# Shaping a minibinder against poly(A) polymerase

A single phenylalanine is the only aromatic residue at the site considered here, on poly(A) polymerase from Enterobacteriaceae. It lies in a helix, and the site also takes in other helices, a short strand and loops. The binder is a 71-residue miniprotein.

Target sequence: MERIIAQVLKNTDNRIRNEMRVNPAFLFAAMFWYPLLEMAQKIAQESGLAYYDAFALAMNDVLDEACRSLAIPKRLTTLTRDIWQLQLRMSRRQGKRAWKLMEHPKFRAAFDLLELRAQVENNTELQRLAQWWAEFQASAPPEQKGMLNELDDDPAPRRRRSRPRKRAPRREAPYDDRVYRAWQ

Starting binder: MRKVELHFENVSEEVRKEIIKAVKKARDKSAINIFLHIVVAMSKMGEDDVSVRPVEEKGKLHFFIRALSSQ

Folding the sequences together gives this model.
């Protein structure tokens, strides 16, 4: 936990080194992001669940563990979940989705998390996504529409297929609470 | 462990009491853990726009806590 917090603090220099202006929900969303991904990947691999389902379970596990160490109010955990769920949706921008995402009260925090991730991971695809959103937010509606039209020329597959094409999960892998405690 | 001192600016008495209570209950007195307790306590009291500045001086850890709301 302490190393993850230090990583977040290093990557947000303006907010941390001189004066830490913090949005609490963003702080927790950022601080627990990589433990969340590790847990979601583990659940998906062990259970065979679709990633969205594994991600949802991982959110519960991560926040339950954090609440054992901190007296985090439910309002704050609810807001943290919102930021994480928006994070998953930010790559799906076609149609009205981008404008809908921007209407969410936590969109700004979700965008800030995307930028932090892009910086930390030095990942070209995340950097492009973060830049796209930065430009979209700064653009007037005609330019926004043009940006959305360019997505239709993107070779990246955008499919409406049901993610769980599997019938029932083949394994009955338990979500072992002992794994959560090892995070301490 | 170093001693922790809290300094408040533009923070209501009710919020100050909650922060002091949370910091006193914290078992781990590391700077990061105390910082988290301050942030959680402020959020519980509805203060989501805050400035927290840690300063280490002569073995003491100071936190300068300021509500940034336009009140």

All structures and binding outcomes below are computed predictions, not measurements. Each step makes substitutions in the parent, the best binder so far, and is judged against it. The first parent has no reliably modelled position on the target.

## 1. L36→F and R53→V

Predicted binding is reduced by L36→F, in the binder's second helix, together with R53→V, in its second strand. Neither parent nor variant docks convincingly, so contacts offer no explanation and neither substitution can be singled out.

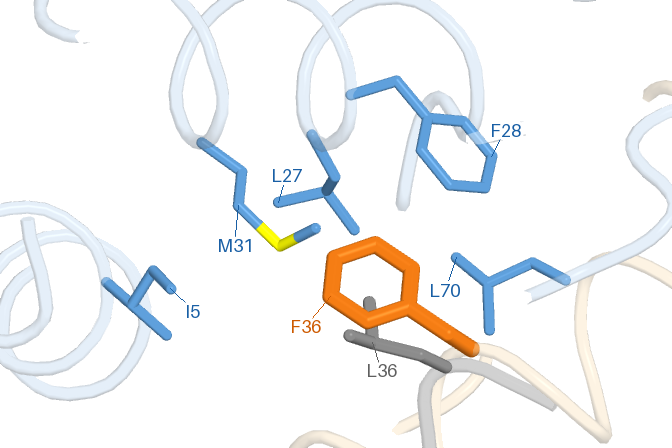
L36→F near target residues F28, M31 and L70, with the old side chain gray, the new one orange and the target's residues blue. Each close-up shows one of several predicted models, with close polar atoms joined by dashes; only those that persist from model to model count as bonds in the text.

## 2. F35→V and S43→K

Pairing F35→V with S43→K, both in the second helix, reduces predicted binding. One removes an aromatic ring and the other adds a long, charged side chain, but with the docking still uncertain their effects cannot be traced.

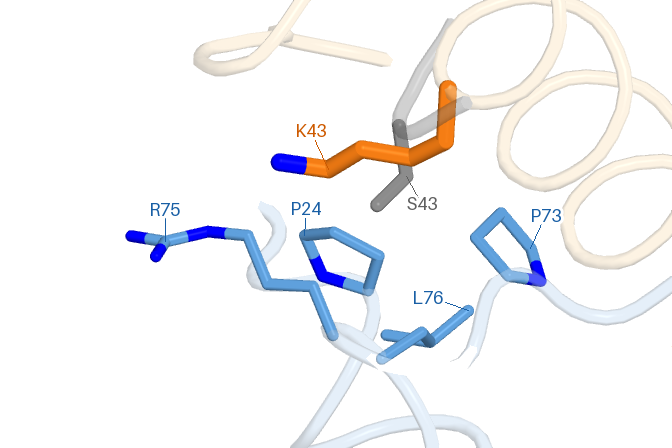
S43→K beside target residues P24, P73 and R75.

## 3. S43→G

With S43→G, predicted binding is improved, and this variant becomes the parent. The binder now takes a defined position, with the backbone of G43 hydrogen-bonding to target R75. That bond needs no side chain, so it does not itself explain why glycine helps.

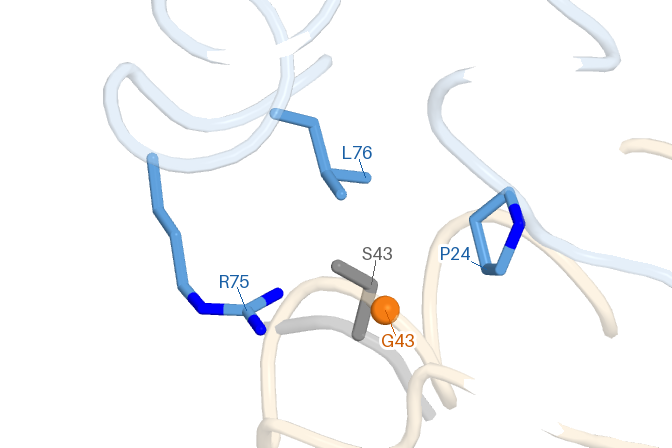
S43→G with target residues P24, R75 and L76.

## 4. L36→Y

L36→Y reduces predicted binding. The parent's leucine rests against target M31, whereas the tyrosine variant no longer docks with confidence. Both aromatics tried here appear in weaker designs, suggesting that a rigid ring fits poorly, though only tyrosine is tested alone.

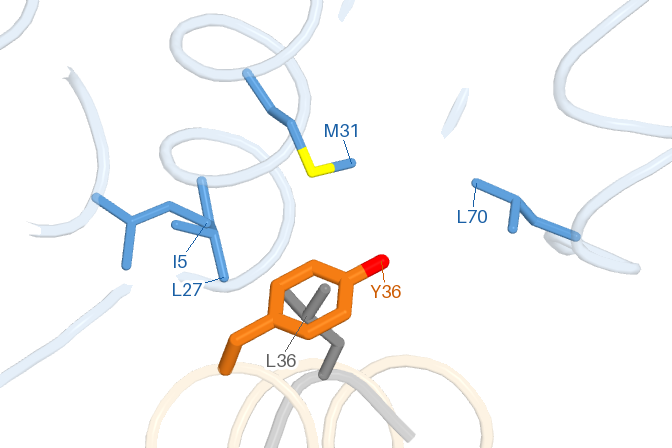
L36→Y among target residues L27, M31 and L70.

## 5. D49→E

Predicted binding is reduced when D49→E lengthens an acidic side chain in the loop before the binder's second strand. Aspartate forms a salt bridge with target R21, while glutamate only grazes target V22. The charge is the same, so its placement probably matters.

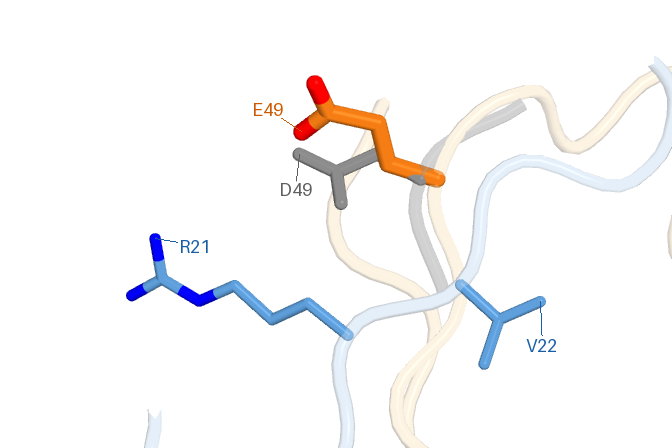
D49→E next to target residues R21 and V22.

## 6. V52→I

V52→I, in the second strand, improves predicted binding and is carried forward. Valine hardly reaches target M20, but isoleucine makes a backbone-to-backbone hydrogen bond with it, and binder V39 now meets target F28. Both side chains are β-branched and suit strands; the larger may seat this strand better against the target's.

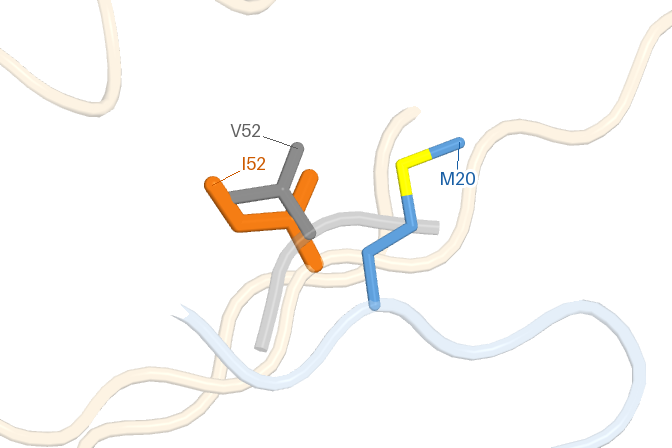
V52→I beside target residue M20.

## 7. S51→V and E56→H

Two substitutions in the second strand, S51→V and E56→H, together improve predicted binding, and both are kept. Serine hydrogen-bonds to target E19 and rests on it; valine gives up the bond but lies against both E19 and R21, plausibly using the nonpolar stems of these charged residues. Position 56 has no persistent contact before or after. The credit cannot be divided between the two.

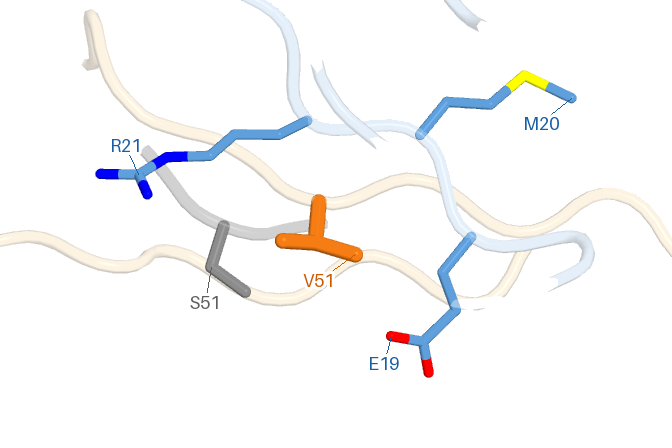
S51→V with target residues E19, M20 and R21.

## 8. V40→L

V40→L, in the second helix, greatly reduces predicted binding. Leucine keeps valine's contacts with target F28 and I72 and adds L70. However, binder I32 loses target I5, binder L36 loses target L70, and binder V39 loses target F28. The longer side chain seems to push the helix out of place.

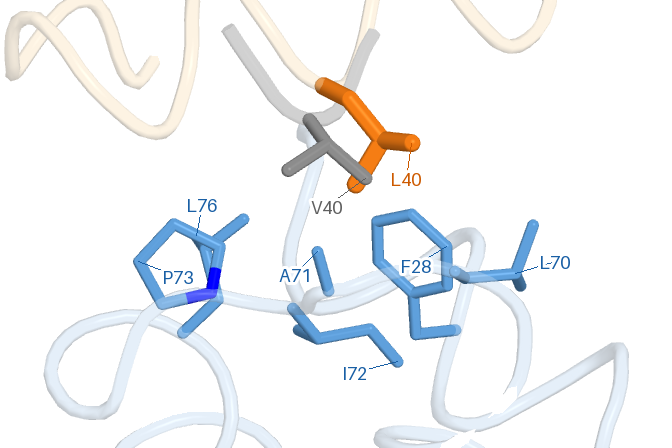
V40→L among target residues F28, L70 and I72.

## 9. D49→F

Predicted binding is sharply reduced by D49→F. The salt bridge to target R21 disappears, and the ring only brushes target V22 and N23. Binder V51 also loses R21, although binder V40 gains target L70. Both replacements of D49 break the same ion pair, making that the likely cause.

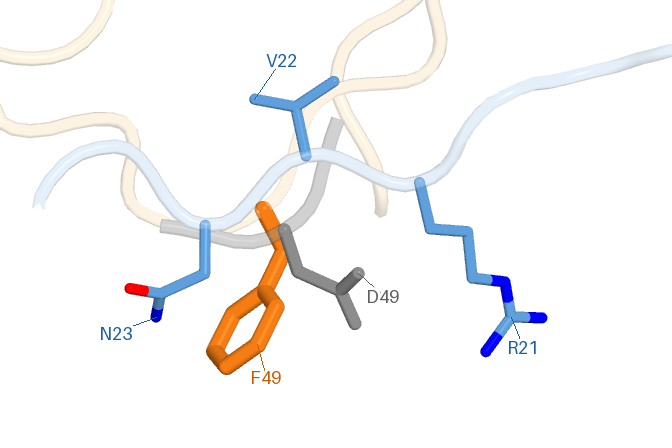
D49→F near target residues R21, V22 and N23.

## 10. V40→F

After V40→F, predicted binding is greatly reduced. The ring touches target F28 but loses I72, and binder D49 gains some packing on target R21. As with leucine, binder L36 and V39 part from target L70 and F28 respectively, which suggests that position 40 has little spare room.

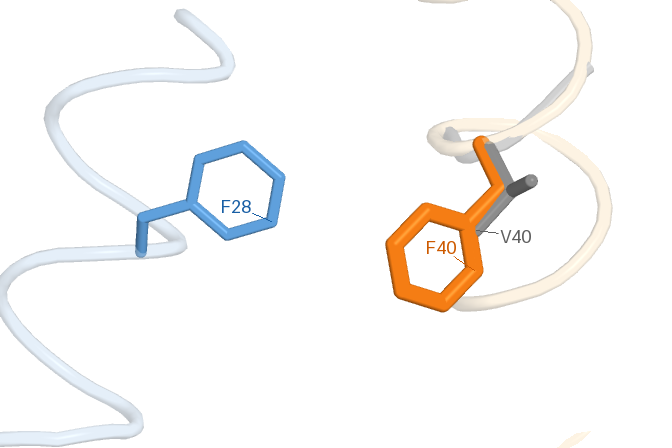
V40→F with target residue F28, the old binder laid onto the new pose.

## 11. F35→M and K44→R

Combining F35→M and K44→R in the second helix strongly reduces predicted binding. In the parent, F35 nestles against target L9, V22 and L27, and K44 lies on target P73; the variant has no dependable docking. Losing the broad, rigid ring is a plausible cause, but the arginine may also contribute.

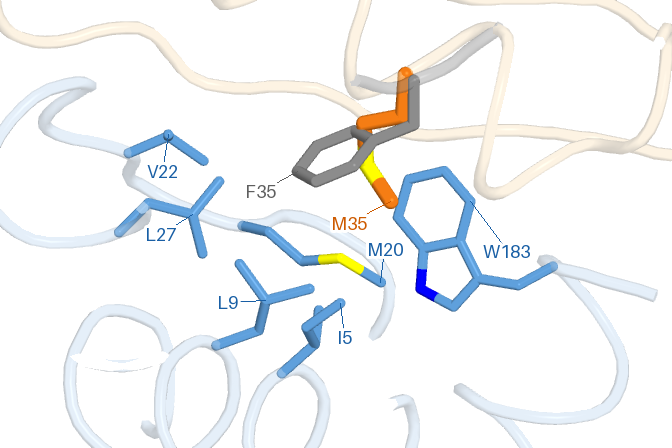
F35→M with target residues including L9, V22 and L27, the variant laid onto the earlier design's pose.

## 12. N33→H

N33→H leaves predicted binding essentially unchanged, so the parent stays. Asparagine, in the second helix, only skims target L70, and histidine makes no lasting contact. This position appears peripheral.

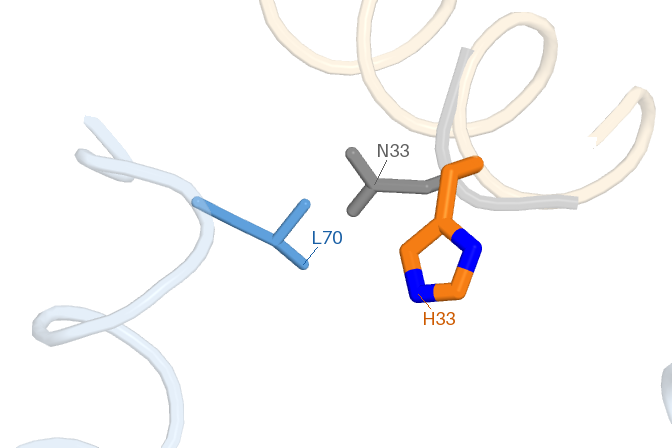
N33→H near target residue L70.

## 13. V50→F

Predicted binding is improved by V50→F, at the start of the second strand, giving a new parent. The backbone hydrogen bond with target V22 survives, and the ring adds packing against target V22 and P24. Binder P54 also reaches target N18. The ring probably covers nonpolar surface that valine leaves exposed.

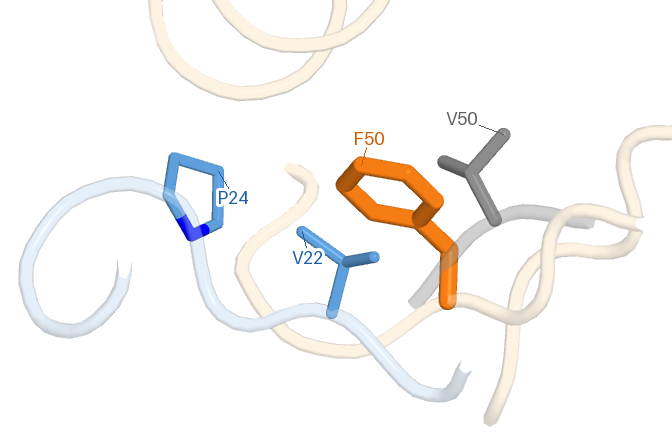
V50→F against target residues V22 and P24.

## 14. E47→W

With E47→W, predicted binding is about the same, and the substitution is not kept. Either side chain at this loop position makes only glancing contact with target P24. Binder R53 and P54 gain target N18 and M20 respectively, while binder A31 and I32 lose target L9 and binder F35 loses target I5. These shifts may offset each other.

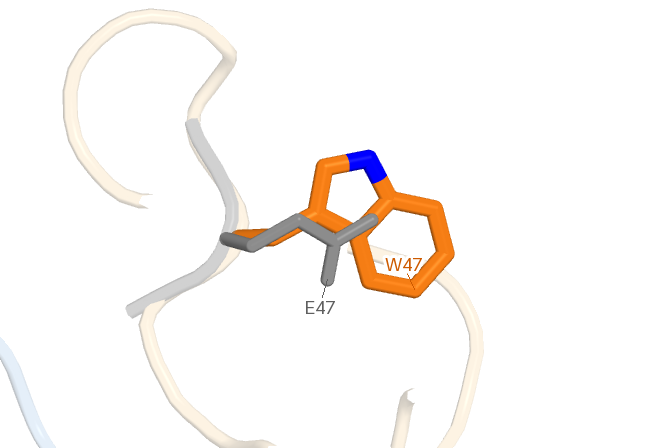
E47→W, with no target residue close enough to be drawn.

## 15. D48→W

D48→W, in the same loop, greatly reduces predicted binding. Aspartate forms a salt bridge with target R75, and its backbone hydrogen-bonds to target N23. Tryptophan loses both and just grazes target V22, N23 and P24. Its bulk evidently cannot replace these polar anchors.

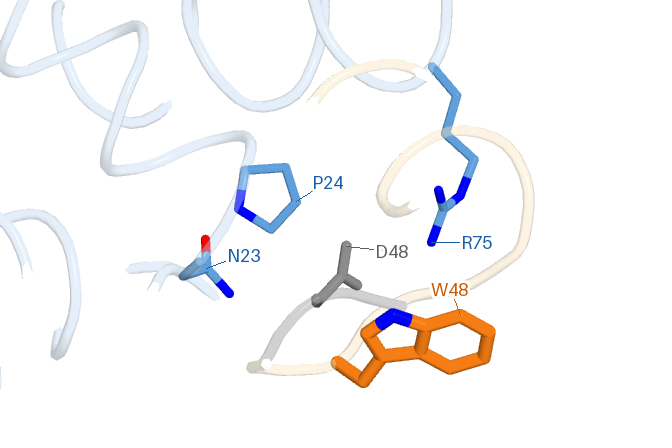
D48→W beside target residues N23, P24 and R75.

## 16. E57→W

Predicted binding is practically unchanged by E57→W, in the second strand, and the parent is retained. Glutamate has no regular partner, tryptophan only brushes target N14, and binder P54 loses target N18. The ring seems to find little surface to bury.

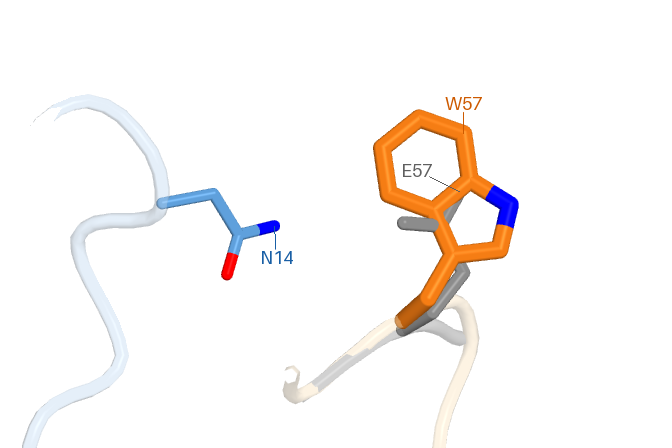
E57→W near target residue N14.

## 17. G43→S

G43→S restores the starting residue and leaves predicted binding about unchanged, so G43 stays. Serine keeps the backbone bond to target R75 and adds packing on target P24. Binder R53 gains target N18, while binder A31 loses target L9 and binder I32 loses both I5 and L9. Glycine's advantage in step 3 thus seems to depend on the rest of the sequence.

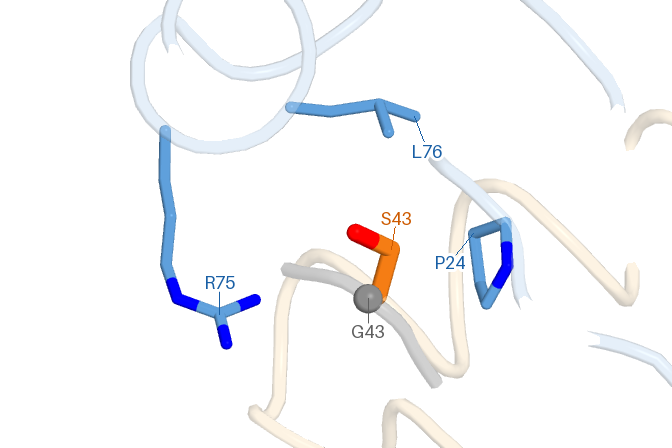
G43→S with target residues P24, R75 and L76.

## What the target favors

The best design is the parent from step 13, carrying S43→G, V50→F, S51→V, V52→I and E56→H. Its predicted binding is greatly improved over the start, and its interface is confidently modelled.

Final binder: MRKVELHFENVSEEVRKEIIKAVKKARDKSAINIFLHIVVAMGKMGEDDFVIRPVHEKGKLHFFIRALSSQ

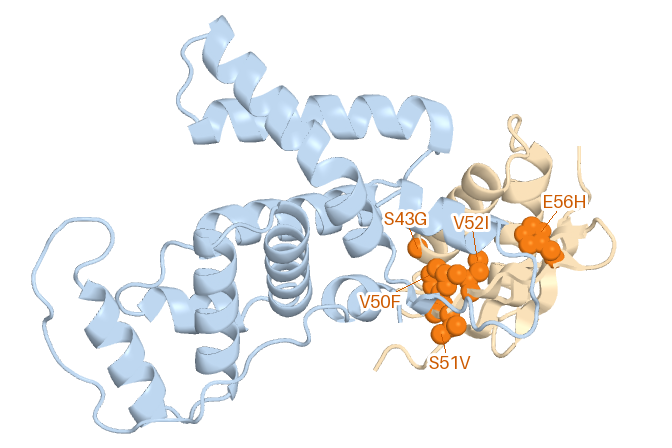
The final complex, with the target pale blue, the binder pale orange and side chains that differ from the start as orange spheres.

The predictions favor a closely fitted hydrophobic helix. Binder F35 spans target I5, L9, M20, V22 and L27, though it is never changed alone. Binder L36 meets target M31 and L70, and binder V39 and V40 both contact target F28. Compact valine suits position 40, and glycine or serine suits position 43, whose backbone bonds to target R75.

Alongside, they favor a strand that pairs with the target's backbone, through binder F50 with target V22 and binder I52 with target M20. An aromatic at 50 covers target P24, and valine at 51 lies on target E19 and R21. In the final model, binder H56 also hydrogen-bonds to the backbone of target L9.

In the loop between helix and strand, the predictions favor two aspartates, binder D48 for target R75 and binder D49 for target R21. Binder positions 33, 47 and 57 tolerate the substitutions tried, without benefit. The changes to avoid are extra bulk at 40, an aromatic at 36 and replacement of either aspartate, even by glutamate at 49.